Designing a minibinder for the RIMS2 PDZ domain

An exposed β-strand edge offers backbone hydrogen bonds, but a partner must also suit the mixture of greasy and charged side chains around it. That is the problem posed by this site on the PDZ domain of human regulating synaptic membrane exocytosis protein 2 (RIMS2).

Target sequence: DGSVPRDSGAMLGLKVVGGKMTESGRLCAFITKVKKGSLADTVGHLRPGDEVLEWNGRLLQGATFEEVYNIILESKPEPQVELVVSR

Starting binder, 77 residues: PPPPDVPAAHPLVGAVLLVDERGRKEVVFTSSPRVIRRLRELVREAGLREGERAPEAAVREVLRRVREFRRALAAAQ

The two are predicted to dock like this:
């Protein structure tokens, strides 16, 4: 289905993009947007550029853009999301 | 760029931030009042404070226990 909904992280006020190459040559996932006033902002203190290491126990390190996108989509029906984030 | 954001399906009722000794953030967001209440209880039982650095093993154990609680709630539904 080529017209699938866009950003499964949107219900958190958070956008995450995977498959981004770091200067060390590894694939990583990064926060690209945090909605001001959201729990991600006010409780998590998350900021654009922070690396997301795990999403609901799934490793995002080394994952491609599509793998990260699918991991996040698979979590949409869940009533909660657990993130591990590095500065 | 992707299309506009999809509206949240369930309003989040809370989040808890745990931080390990390395400074890594473990953030749990939930739309379940029961889960957030239980998570905060587990944090207190472990002697931890939200947002303050704690031993990695203690943080992981709290998270493990809340996952068990969440799975038990889902199974009872």

All structures and binding outcomes here are computed, not measured. Each candidate carries mutations in the binder and is compared with the reference, the best design so far, from which it is made.

1. Binder loop residue Leu12 rests against the target's Leu12 and Leu39, while Arg67, in the binder's second helix, forms a salt bridge with target Glu82. Do Leu12Trp and Arg67Phe together improve recognition of the target? Result: No, predicted recognition worsens. Trp12 touches target residues 10–12 and 79–81 and hydrogen-bonds to the target's Ala10 backbone, but Phe67 finds no lasting partner. The lost salt bridge may outweigh the added packing, though neither mutation is tested alone.

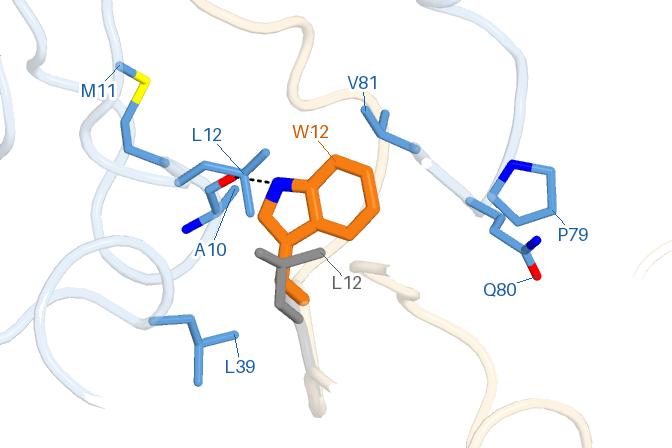
Leu12Trp beside target Ala10, Met11, Leu12, Leu39 and Pro79 to Val81, with the old side chain gray, the new one orange and target residues blue. Throughout, dashed lines are the polar contacts of just the one model drawn; a bond that most other predictions lack is treated as absent in the text.

2. Val35, in the binder's first helix, only grazes target Gln80. Does the Val35Thr candidate lose affinity? Result: No, predicted affinity is preserved, and the reference stays. Threonine grazes the same residue, so a similarly shaped but more polar side chain probably matters little at this margin.

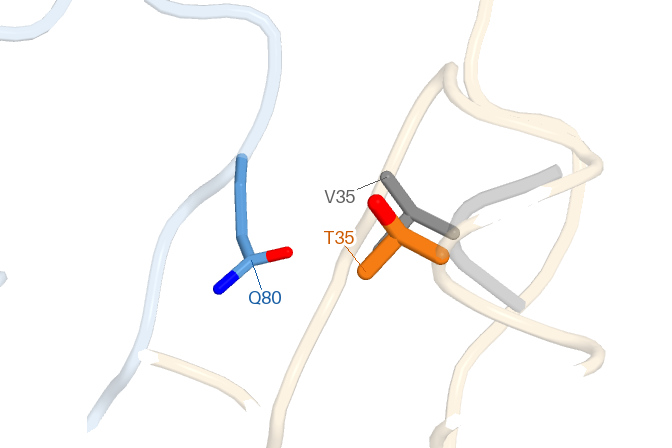
Val35Thr beside target Gln80.

3. Binder loop residue Ser31 hydrogen-bonds to the backbone of target Pro79 through both its backbone and its hydroxyl. How does Ser31Val fare against the reference? Result: It fares worse in the model. Valine keeps the backbone bond and leans on Pro79, but the binder shifts and its Leu12 leaves target Leu12 and Leu39. The hydroxyl probably helps to position the end of the binder's second strand.

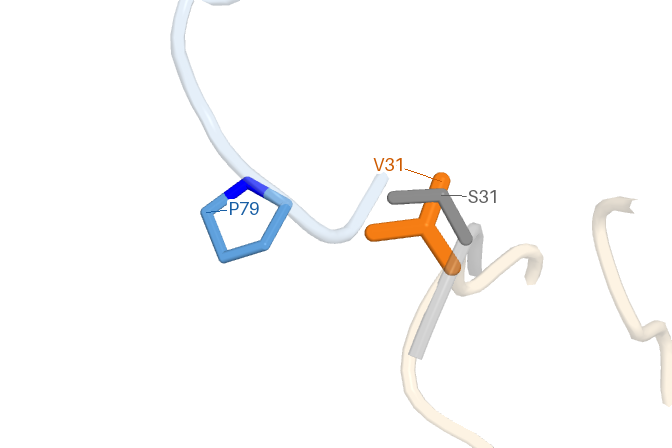
Ser31Val beside target Pro79.

4. Arg60, in the binder's second helix, has no persistent target contact. True or false: Arg60His would favor binding. Result: False; predicted binding is essentially unaffected. Histidine also finds no partner, which may explain the indifference.

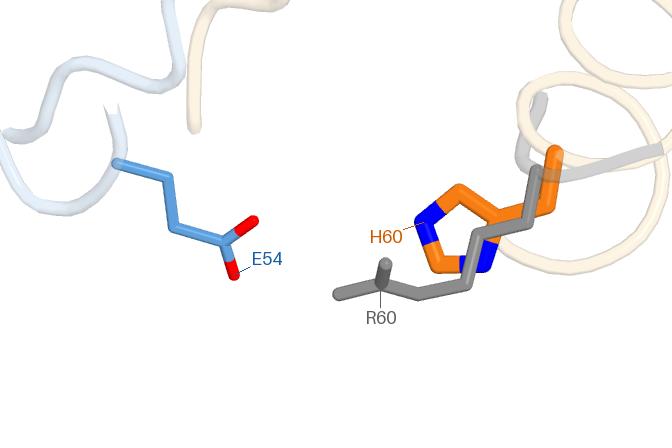
Arg60His shown with target Glu54.

5. Binder loop residue Ala9 brushes target Met11, and binder Val35 brushes target Gln80. Do Ala9Arg and Val35Thr confer improved recognition? Result: No, computed recognition is about the same. Arg9 makes a backbone-to-backbone hydrogen bond with target Lys76, and Thr35 remains peripheral. That bond also appears with alanine in candidate 2, so the arginine side chain seems to add little.

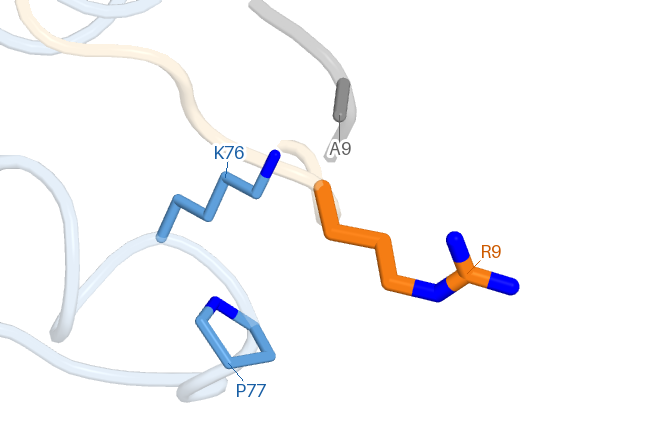
Ala9Arg beside target Lys76 and Pro77.

6. Thr30, on the binder's second strand, lies against target Gln80 and hydrogen-bonds to it. Does Thr30Val cost affinity? Result: No, modelled affinity holds. Valine loses the bond and only skims target Pro79 and Gln80. Either the bond is worth little, or gains elsewhere offset it, including a salt bridge from binder Arg60 to target Glu54.

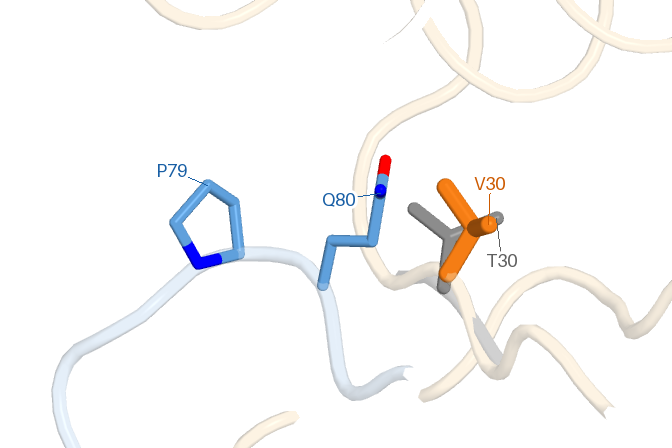
Thr30Val beside target Pro79 and Gln80.

7. Val16, on the binder's first strand, makes slight contact with target Val43. How does Val16Leu compare with the reference? Result: It is predicted to fare about equally. Leucine touches Val43 just as lightly, so its extra carbon apparently adds no useful packing.

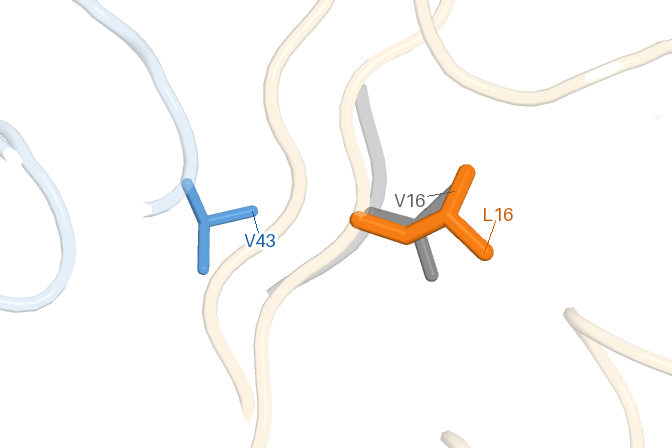
Val16Leu beside target Val43.

8. Gly14, also on the binder's first strand, just reaches target Leu39. True or false: Gly14Ile would favor binding. Result: False; it is predicted to disfavor binding greatly. The model finds no reliable bound arrangement, so new contacts cannot be read. Glycine may permit a tight fit or a backbone shape that bulky, branched isoleucine cannot.

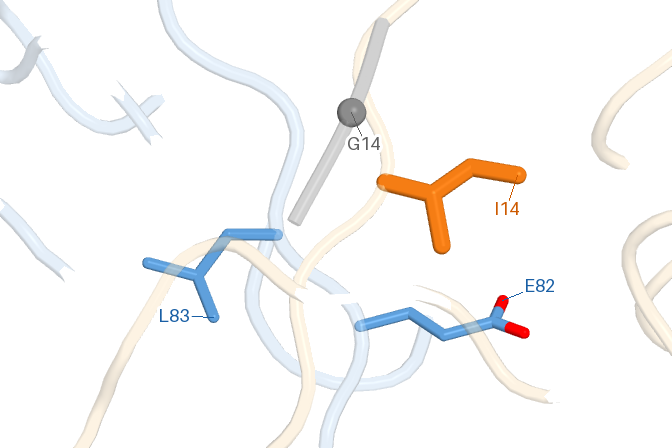
Gly14Ile with target Glu82 and Leu83, the old binder superimposed on the new pose.

9. Ala74, in the binder's second helix, has no regular partner on the target. Does Ala74Arg improve recognition? Result: No, predicted recognition hardly changes. Arginine forms a salt bridge with target Glu78, but the binder shifts and its Arg53 approaches target Arg87. Repulsion between these positive charges may cancel the gain.

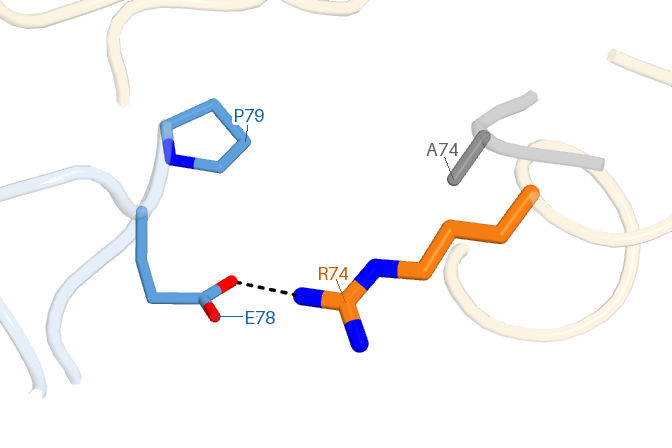
Ala74Arg beside target Glu78 and Pro79.

10. Binder Ala9 has only its glancing contact with target Met11. Does the Ala9Phe candidate lose affinity? Result: No, computed affinity is preserved. The ring lies across target Glu78, Pro79, Gln80 and Val81, while binder Leu12 parts from target Leu12. The loop seems to trade one contact patch for another.

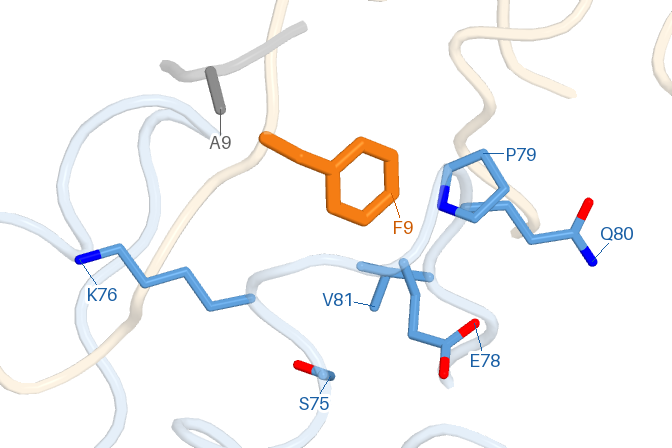
Ala9Phe with target Ser75, Lys76 and Glu78 to Val81, the old binder superimposed on the new pose.

11. Binder Val16 sits at the fringe of target Val43. How does Val16Met fare against the reference? Result: It is predicted to fare worse. Methionine still only grazes Val43. Binder Lys25 loses a hydrogen bond to target Gly44, but that also happens with the tolerated leucine, so the contacts do not explain the difference.

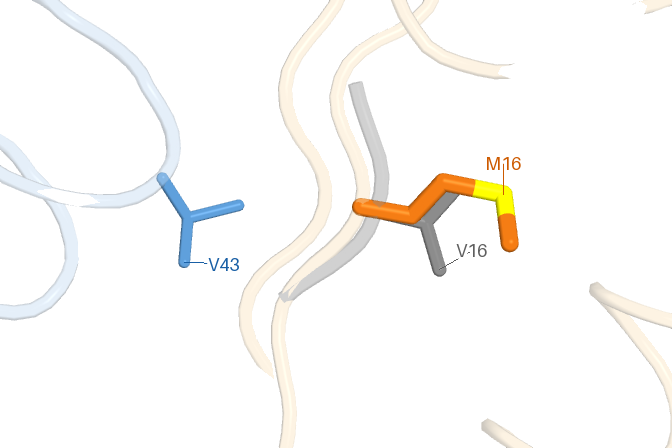
Val16Met beside target Val43.

12. Glu26, on the binder's second strand, lies against target Val84. True or false: Glu26Val would favor binding. Result: True in the model, and this candidate becomes the reference. Valine keeps the Val84 contact, while binder Val27 gains packing with target Leu46, and binder Leu63 with target Glu82. A nonpolar, strand-favoring residue probably suits Val84 better than a carboxylate does, particularly on a target face that carries acidic Glu54 and Glu82.

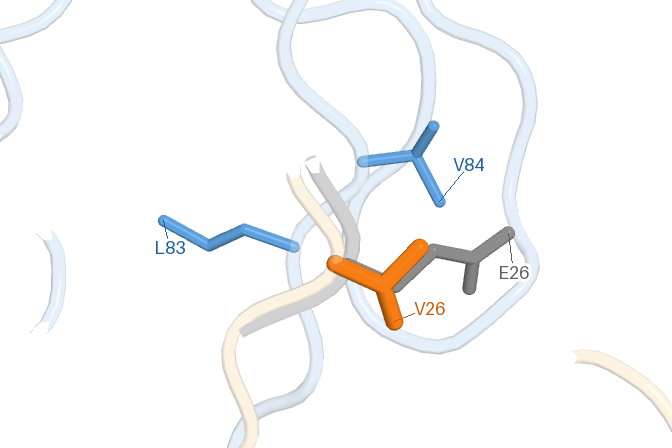
Glu26Val beside target Leu83 and Val84.

13. Binder Val26 now rests on target Val84. Does Val26Phe confer improved recognition? Result: Yes, predicted recognition improves, and Phe26 is carried forward in the new reference. The ring has the same partner, and binder Leu63 loses its contact with target Glu82. A broader nonpolar surface may cover Val84 more fully, which would fit the progression from glutamate to valine to phenylalanine.

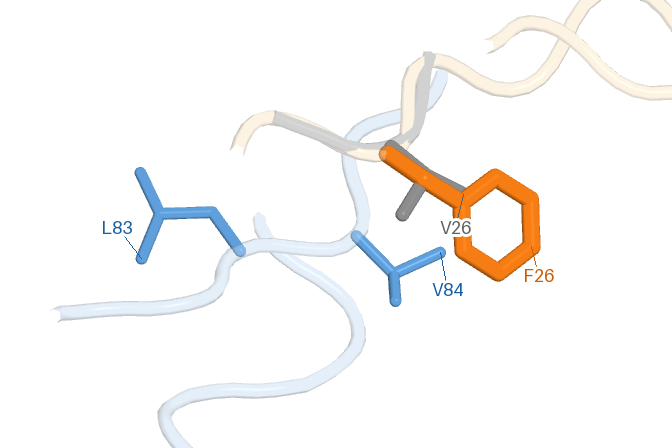
Val26Phe beside target Leu83 and Val84.

14. Binder loop residue Pro7 touches target Lys76. Lys25, on the binder's second strand, pairs its backbone with target Val85, hydrogen-bonds to the backbone of target His45 and lies near the like-charged target Arg87. Does the candidate with Pro7Asp and Lys25Pro lose affinity? Result: Yes, predicted affinity falls sharply, and no trustworthy complex emerges. Proline lacks the amide hydrogen used in strand pairing, making Lys25Pro the likelier cause, although Pro7Asp may contribute.

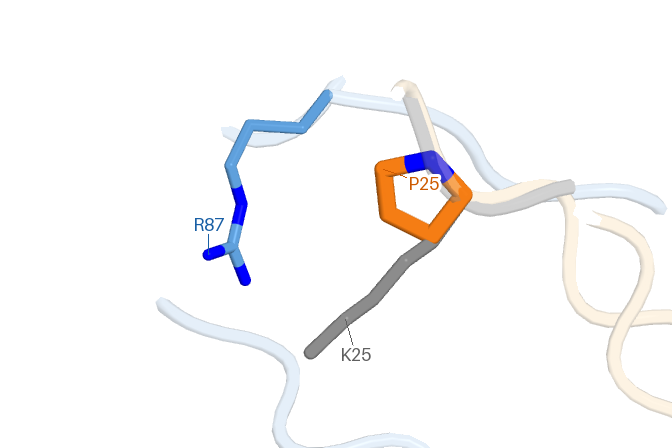
Lys25Pro with target Arg87, the old binder superimposed on the new pose.

15. In the current reference, binder Thr30 only skims target Pro79 and Gln80, and Pro33, in the binder's first helix, has no stable target contact. How do Thr30Ser and Pro33Ala fare together? Result: They fare slightly better in the prediction, and both enter the reference. Ser30 skims the same residues, Ala33 stays out of contact, and binder Leu12 loses touch with target Leu39. These contacts do not explain the small gain, and neither mutation can be credited alone.

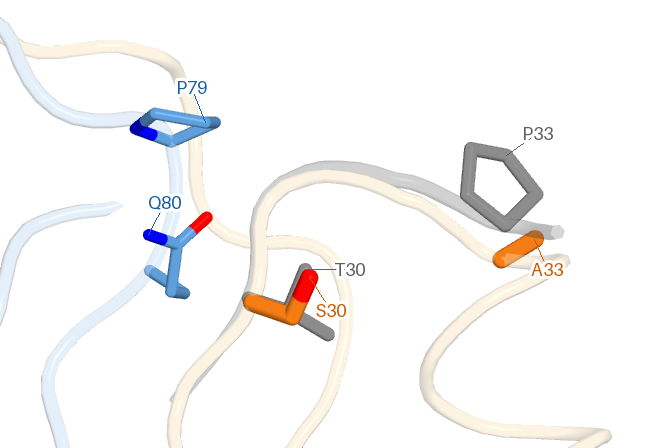
Thr30Ser and Pro33Ala shown with target Pro79 and Gln80.

16. Binder Leu12 touches target Leu12, and binder Arg60 now forms a salt bridge with target Glu54. True or false: Leu12Phe with Arg60Tyr would favor binding. Result: False; the pair is expected to disfavor binding. Phe12 spreads over target Met11, Leu12 and Pro79 to Val81, but Tyr60 has no consistent partner, and binder Arg67 loses its packing against target Glu82. As in candidate 1, added aromatic contact may not repay a lost salt bridge, though the ring itself could be at fault.

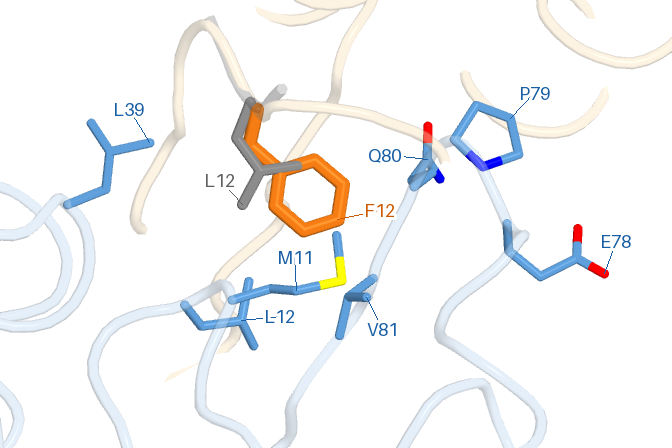
Leu12Phe beside target Met11, Leu12, Leu39 and Glu78 to Val81.

17. The reference retains the contact between binder Leu12 and target Leu12. Does Leu12Ala cost affinity? Result: No, predicted affinity is preserved, and the reference stays. Ala12 makes backbone hydrogen bonds with target Ala10 and Met11, while binder His10 comes away from target Pro79. The loop appears adaptable enough to manage without a large side chain here.

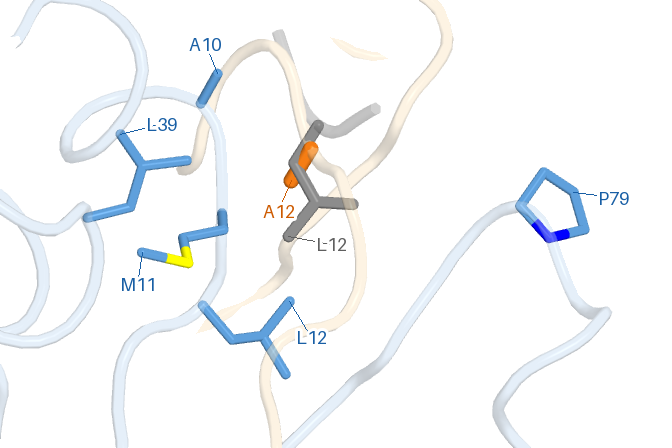
Leu12Ala beside target Ala10, Met11, Leu12, Leu39 and Pro79.

18. Arg70, in the binder's second helix, lies along target Gln80 and forms a salt bridge with target Glu82. How does Arg70His compare with the reference? Result: It fares worse in the model. Histidine touches target Pro79 instead, the salt bridge disappears and the binder shifts. Being shorter and mostly uncharged, histidine probably cannot match arginine's reach toward the carboxylate.

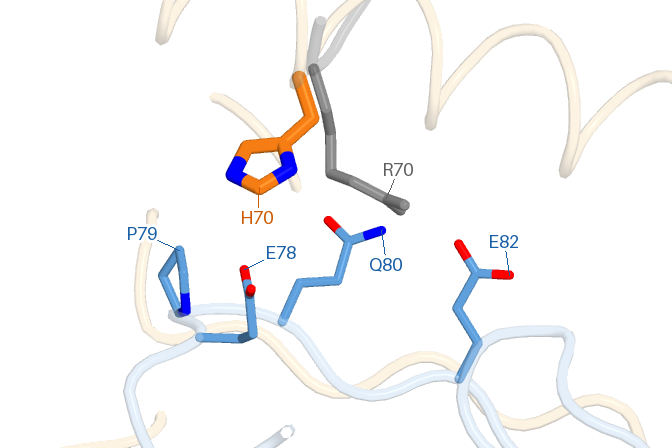
Arg70His beside target Glu78, Pro79, Gln80 and Glu82.

The best design is candidate 15, which differs from the start by Glu26Phe, Thr30Ser and Pro33Ala. It is predicted to bind far better than the starting binder, and its interface is modelled with confidence.

Final sequence: PPPPDVPAAHPLVGAVLLVDERGRKFVVFSSSARVIRRLRELVREAGLREGERAPEAAVREVLRRVREFRRALAAAQ

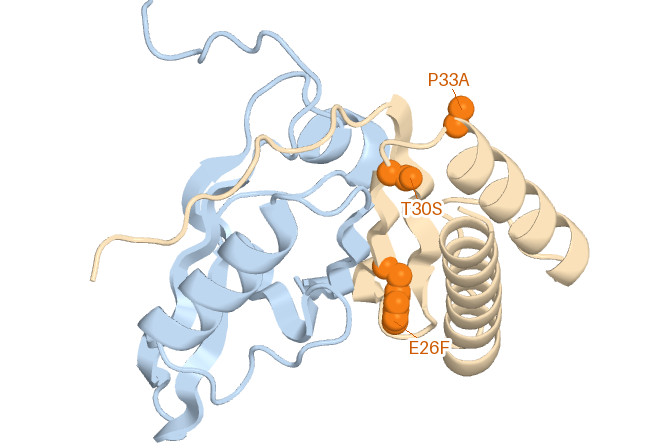
The final complex, with the target pale blue, the binder pale orange and the side chains that differ from the start as orange spheres.

The predictions favor a binder strand that extends the target's β-sheet, with the backbones of binder Lys25, Val27, Phe29 and Ser31 bonded to target Val85, Leu83, Val81 and Pro79, respectively. Nonpolar side chains accompany this pairing: binder Phe29 sits among target Leu12, Leu39, Ala40, Val81 and Leu83, and binder Ala15 meets target Leu39 and Val43, although neither position is varied here. The clearest preference is for a hydrophobic residue at binder position 26, over target Val84, where phenylalanine is the best of those tried.

Around that core, the predictions favor a small hydrogen-bond donor at binder position 31 and a long, positive side chain at 70, facing target Glu82. Binder Arg67 and Arg60, which bridge to target Glu82 and Glu54, may also help, but that evidence comes from paired mutations. Extra contacts from binder positions 9, 12 and 74 bring no evident benefit. The predictions argue against bulk at binder Gly14, methionine at 16, removal of the salt bridges to target Glu82 and, most likely, proline within the pairing strand.